A tryptophan sits in a surface loop of our target, a protein-tyrosine-phosphatase from Sinobaca, and a 94-residue minibinder is modelled against it. Nothing here is measured in a laboratory: every structure and every outcome is computed.

Target sequence: MKTHVLFVCLGNICRSPIAEAVFRSCAAAENLENAVKIESCGLGDWHIGRPPHEKTLEVLNEHQINTSELKASLFDKTKVSKDTYIIVMDDENEQTVRSLISPDSVKAVHKLLDFHPEIQTGTDVPDPYFSGDFSGVYDMIEQSCKPLLNWVRKREGL

Starting binder: NKEKKKKAFEAIIRELDEILEILEEKEGKLTKTLKGINEYLEDFRDILEEALEKGNYKFSLRSIKLYFKKVYRYSEGNPELQRAVKKAIRKIKA

A model of the two together, with the target as the first chain:
Amino acid sequence: MKTHVLFVCLGNICRSPIAEAVFRSCAAAENLENAVKIESCGLGDWHIGRPPHEKTLEVLNEHQINTSELKASLFDKTKVSKDTYIIVMDDENEQTVRSLISPDSVKAVHKLLDFHPEIQTGTDVPDPYFSGDFSGVYDMIEQSCKPLLNWVRKREGL
Amino acid sequence: NKEKKKKAFEAIIRELDEILEILEEKEGKLTKTLKGINEYLEDFRDILEEALEKGNYKFSLRSIKLYFKKVYRYSEGNPELQRAVKKAIRKIKA
């Protein structure tokens, strides 16, 4: 089946929507938008059906990234498969995802910043809801997306 | 099950109010992170109040527990706040 990249954070309104939108833009630039299914979701359910945070939309619009299809959804273990790369934002996301699935039910579970060329492995994407720094979070996510895409391409022969 | 969720949401709002009181006592001394926590808690309180008013209890207690675990992590360096958040987590039993 089709390669699947699923970005996960808690609320699906700040971090994982940026990752989804930027990664989709990266994939489109390399003509891979039809070869890779790209989504995001949240582990909490109180924002389901809502658009991203206002400042998330702002930072994406400043970078001319399409936001029209971003909508908060809940993680659904029945919709992941051995073709799914689950990319989480922080350690708590990882622990929660691993508690909800069996280890062999997906292709991989990784933290997004493990793909960042300059940031130490094991570093979390901070939640800009608390720091107020949506631009800094955008930059670290954006710099991780192309290395992530290249890594997925190599593994999947794309 | 609706009555069980209603009582749980009411209890969670009481815990939110206790946490917000701690932050209010620091008025004018809140760091940027503490201001962010305050807004995060206020927004969630509004969501729970709306749920109570409309009788709509779609949020799982597991999700609410994850919410407070995040608040706990971001309240590091603030022992009084962390204790209040940990108390709230303990009251959320599925």

That tryptophan is the target's W46. Initially, binder helix 2 lies against target W46, Y129 and F130, the following loop meets target D45, and helix 3 reaches target L10, L43, T96 and several charged residues. Every change is made in the binder, and each mutant is compared with the template, the best design so far.

## Mutant 1

What happens with F44W+L66F, larger side chains in helices 2 and 3?

Result: This is a much poorer predicted binder, with no reliable docking arrangement. In the template, F44 rests on target W46, and L66 on target L10, L43 and T96. Extra bulk may crowd either spot.

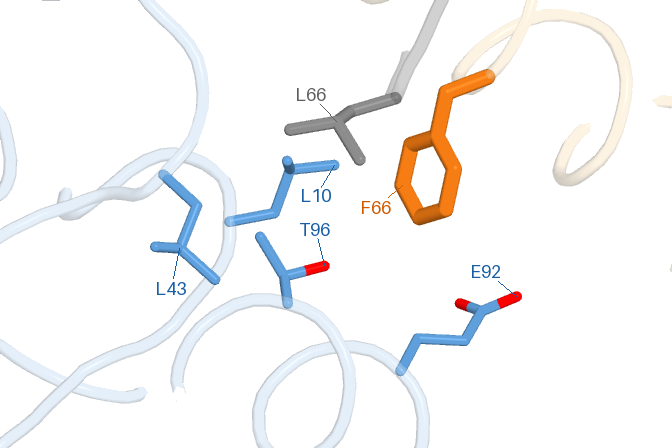
L66F beside target L10, L43, E92 and T96, with the old side chain gray, the new one orange and target residues blue. The close-ups each come from a single predicted structure, whose polar contacts are dashed; a bond that most other predictions lack is treated as absent in the text.

## Mutant 2

How does I47E+R62F, in the same two helices, fare?

Result: The pair is expected to enhance affinity and becomes the template. E47 keeps isoleucine's contact with target W46 and adds a salt bridge to target R50. R62 only grazed target L100, whereas F62 lies against both T96 and L100. Charge pairing and nonpolar burial are both plausible contributors, although binder D43 loses its hydrogen bond to target Y129.

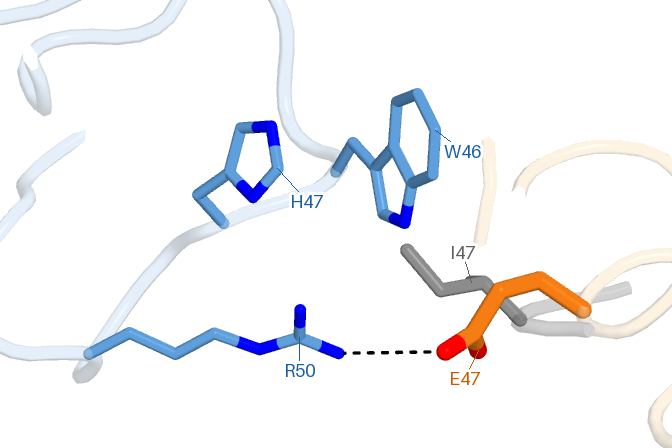
I47E beside target W46, H47 and R50.

## Mutant 3

What does Y74R do to helix 3?

Result: It is predicted to be very harmful. Tyrosine touched target D127 and F130 and hydrogen-bonded to the D127 backbone. Arginine retains only F130, despite a charge that could complement aspartate. Binder Y40, D43 and Y67 also lose contacts with target W46, suggesting a wider disturbance.

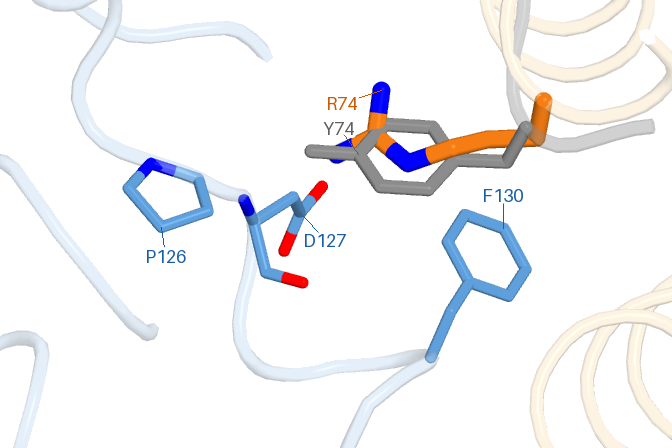
Y74R beside target P126, D127 and F130.

## Mutant 4

What follows from K70E, a charge reversal in helix 3?

Result: We get a better predicted binder, and a new template. Both side chains lie on target L10 and F130, but lysine sat near the positive target R15, with which glutamate forms a salt bridge. Relieving that repulsion may outweigh placing an acid near target D90 and D127.

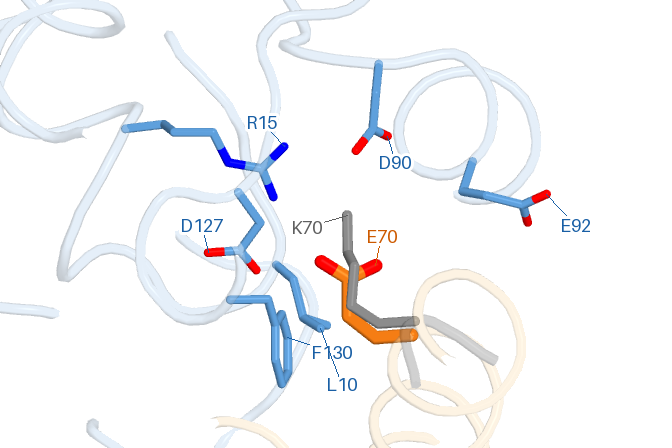
K70E beside target L10, R15, D90, D127 and F130.

## Mutant 5

How about V85A, in helix 4?

Result: Affinity is expected to fall sharply. Neither side chain touches the target consistently, so the contacts offer no explanation. Valine may support the binder's own fold.

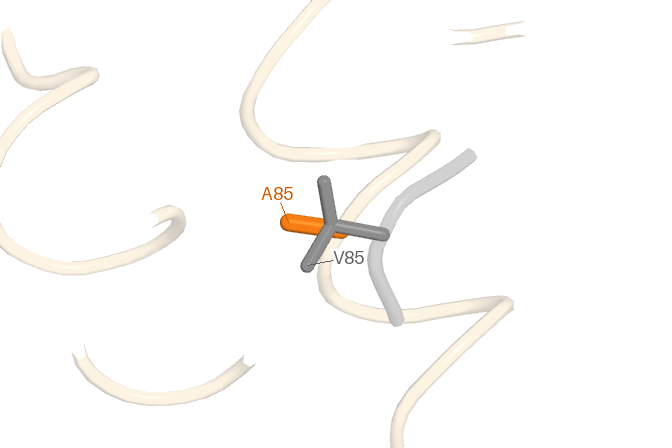
V85A, with no target residue close enough to draw.

## Mutant 6

Where does E47Q+L66F, in helices 2 and 3, take us?

Result: To a far poorer predicted binder, whose placement is uncertain. Neutral glutamine cannot reproduce the salt bridge to target R50, and phenylalanine again replaces the leucine lying on target L10, L43 and T96. Either could be responsible.

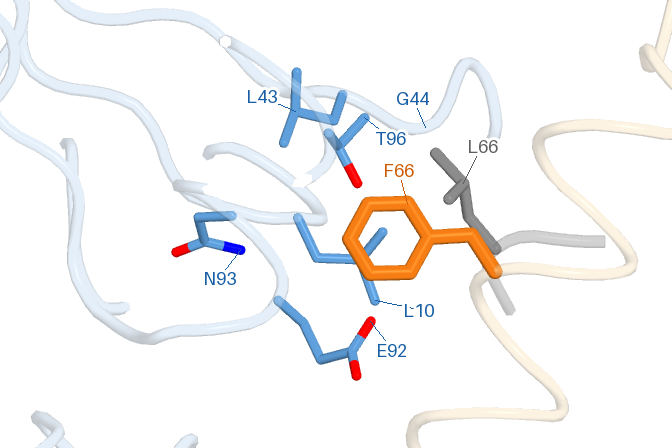
L66F beside target L10, L43, G44 and T96.

## Mutant 7

What is the effect of Y67Q, in helix 3?

Result: It is expected to reduce affinity. Tyrosine lay against target L10, G44 and W46 and hydrogen-bonded to the backbone of target D45 and W46. Glutamine keeps only the W46 packing, probably because it lacks the ring's breadth and reach.

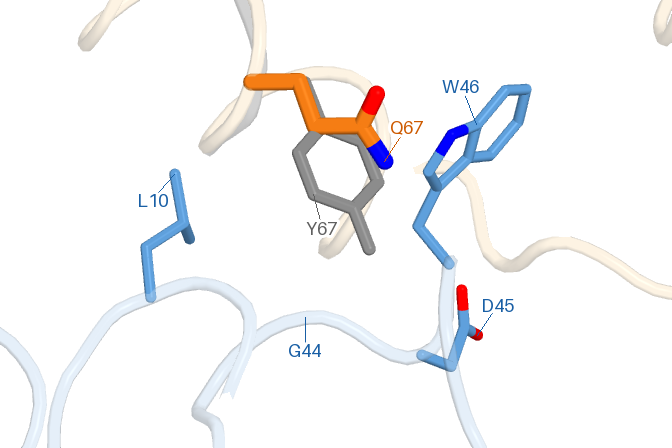
Y67Q beside target L10, G44, D45 and W46.

## Mutant 8

What do G36A+Y74Q, in helices 2 and 3, do together?

Result: The combination is predicted to be helpful and is carried forward. Glycine scarcely reached target Y129 and F130, while alanine, which also favors helices, nestles against both. Q74 keeps target F130 but gives up D127, and binder E70 loses its salt bridge to target R15. Those contacts therefore seem dispensable here, and losing D127 may not fully explain mutant 3. Neither change can be credited alone.

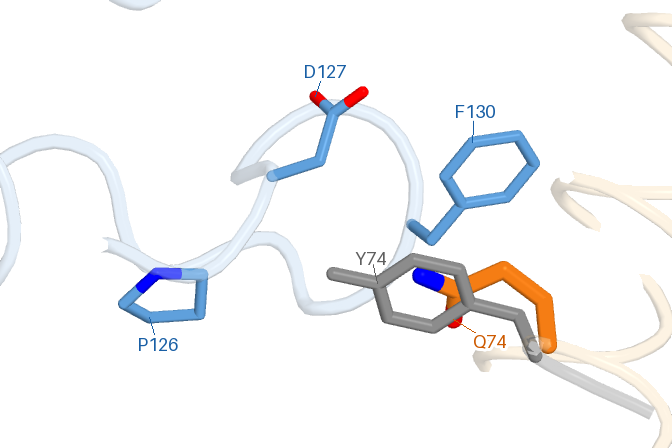
Y74Q beside target P126, D127 and F130.

## Mutant 9

And E47P+L66Q, again in helices 2 and 3?

Result: A large loss of affinity is predicted. P47 still touches target W46 but forfeits the R50 salt bridge, and proline can distort a helix. Q66 trades leucine's nonpolar packing for a hydrogen bond to target T96. A new salt bridge from binder K69 to target E92 apparently cannot compensate.

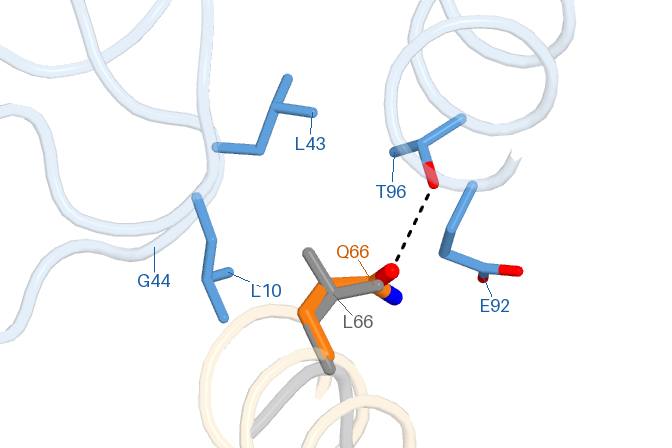
L66Q beside target L10, L43, E92 and T96.

## Mutant 10

How does S60K+Q74R, in the loop and helix 3, turn out?

Result: The pair is predicted to be strongly harmful. K60 keeps the backbone hydrogen bond to target D45 but loses the one made by serine's hydroxyl. R74 touches target F130, as glutamine did. Arginine also fared poorly here in mutant 3, so the cost cannot be assigned to S60K alone.

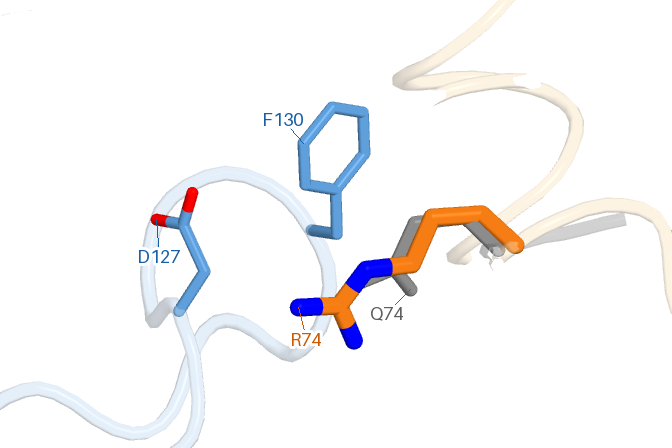
Q74R beside target D127 and F130.

## Mutant 11

What comes of K58R, in the loop?

Result: It is predicted to be harmless, with no clear gain, so the template stays. Lysine only brushed target D45. Arginine hydrogen-bonds to the backbone of target D45 and W46 but approaches the positive target R50, and these effects may cancel.

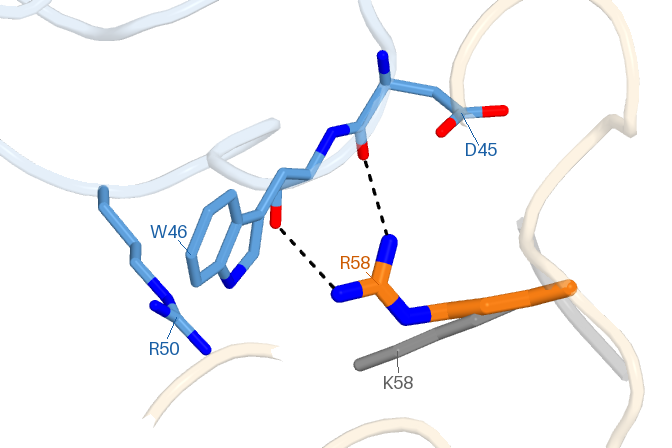
K58R beside target D45, W46 and R50.

## Mutant 12

What should we expect from S60Q+R73K, in the loop and helix 3?

Result: A much poorer predicted binder, without a trustworthy bound structure. Glutamine may be too long to copy serine's hydrogen bond to target D45, and lysine may not match arginine's fit against target E92.

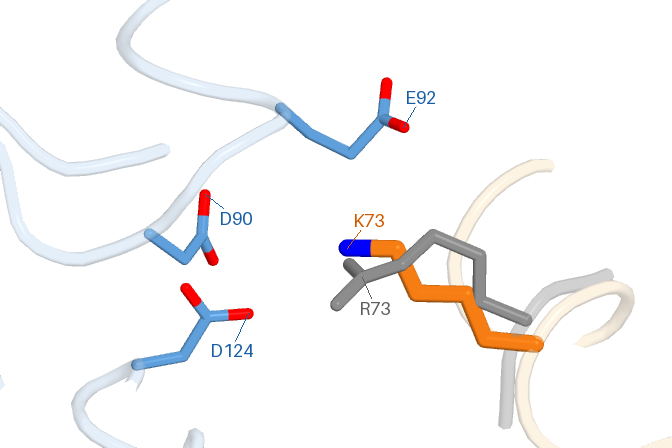
R73K, laid onto the template's pose, beside target D90, E92 and D124.

## Mutant 13

What happens when helix 3 takes L66V+E70Y?

Result: Affinity is expected to drop steeply, and the docking becomes uncertain. Shorter valine may underfill leucine's place on target L10, L43 and T96, while tyrosine may crowd glutamate's place between target L10 and F130.

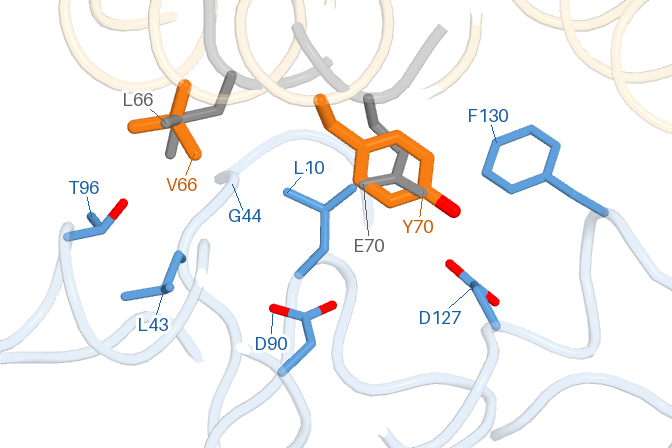
L66V+E70Y beside target L10, L43, T96, D127 and F130.

## Mutant 14

How does the binder respond to S60G+R73I, in the loop and helix 3?

Result: These changes are predicted to be very harmful, leaving no dependable complex. Glycine has no hydroxyl for target D45, and isoleucine removes the positive charge beside target E92. As in mutant 12, the two effects cannot be separated.

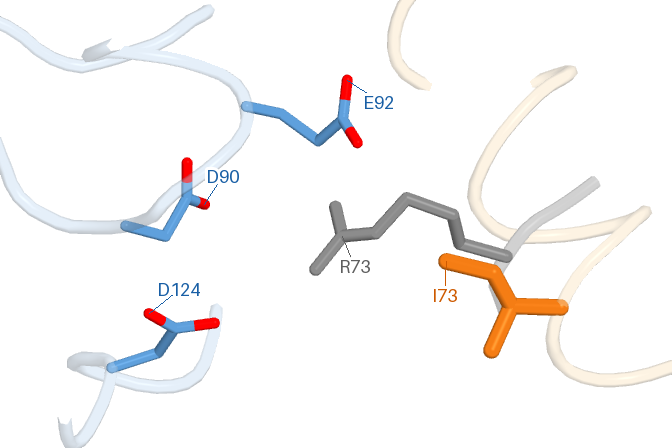
R73I, laid onto the template's pose, beside target D90, E92 and D124.

## Mutant 15

What does Y67D bring to helix 3?

Result: It is expected to reduce affinity greatly, and the binder's position is unresolved. Aspartate is probably too short to cover target L10, G44 and W46 as tyrosine does, and it puts negative charge near target D45. Both could explain why it fares worse than glutamine.

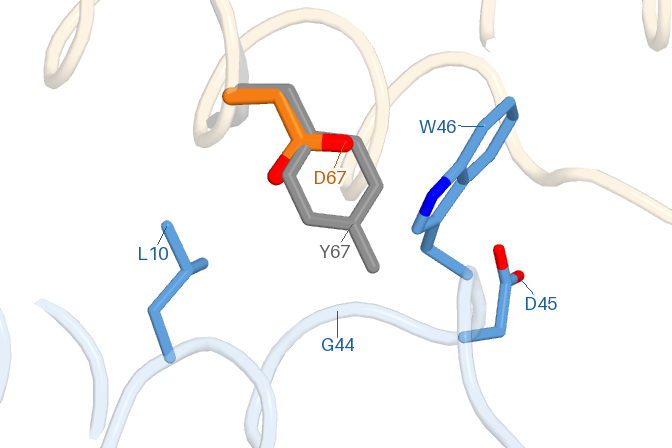
Y67D beside target L10, G44, D45 and W46.

## Mutant 16

What about A36L, in helix 2?

Result: This mutant is a poorer predicted binder. Leucine keeps target F130 but loses Y129. Binder Y40 gains a hydrogen bond to the target Y129 backbone, yet Y40, D43 and F44 all lose contact with target W46. The larger side chain may push helix 2 out of place.

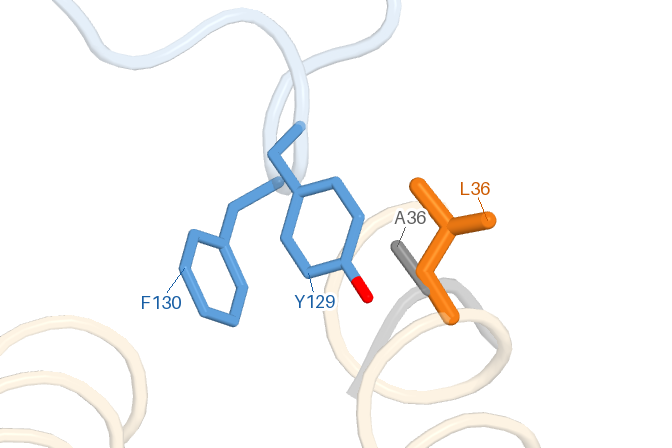
A36L beside target Y129 and F130.

## What this target wants

The best design is mutant 8, which carries G36A+I47E+R62F+K70E+Y74Q. It is a far better predicted binder than the start, and its interface is modelled with confidence.

Final binder: NKEKKKKAFEAIIRELDEILEILEEKEGKLTKTLKAINEYLEDFRDELEEALEKGNYKFSLFSIKLYFKEVYRQSEGNPELQRAVKKAIRKIKA

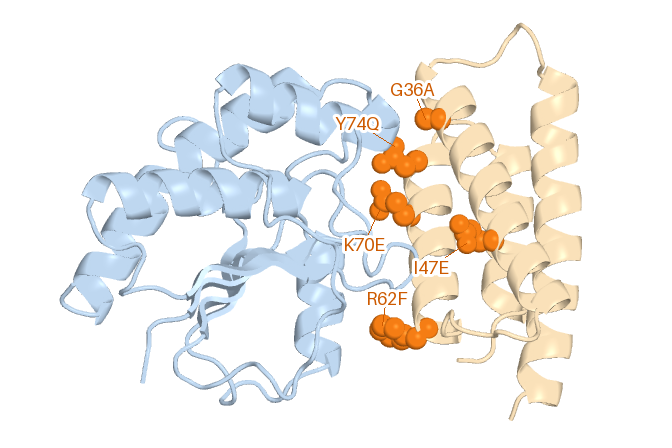
The final complex, with the target pale blue, the binder pale orange and side chains that differ from the start as orange spheres.

The predictions favor surrounding target W46 with binder Y40, D43, F44, E47, F59 and Y67. The tyrosine at 67 has direct support, since it outperforms both glutamine and aspartate. Target Y129 and F130 are covered by binder A36 and Y40, with I37 and Q74 also on F130, and position 36 prefers alanine to leucine.

On the nonpolar patch of target L10, L43, T96 and L100, the predictions favor binder F62 and L66. Among polar residues, they favor acidic E47 by target R50, glutamate over lysine at 70, the small hydroxyls of S60 and S63 at target D45, and R73 beside target E92. Positions 44, 47, 60, 62, 66 and 73 change only in pairs, so their preferences are tentative, and some residues, including Y40 and S63, are never varied.

The predictions argue against arginine at 74, short or acidic replacements at 67, bulk at 36 and alanine at 85, even though that position makes no steady contact with the target.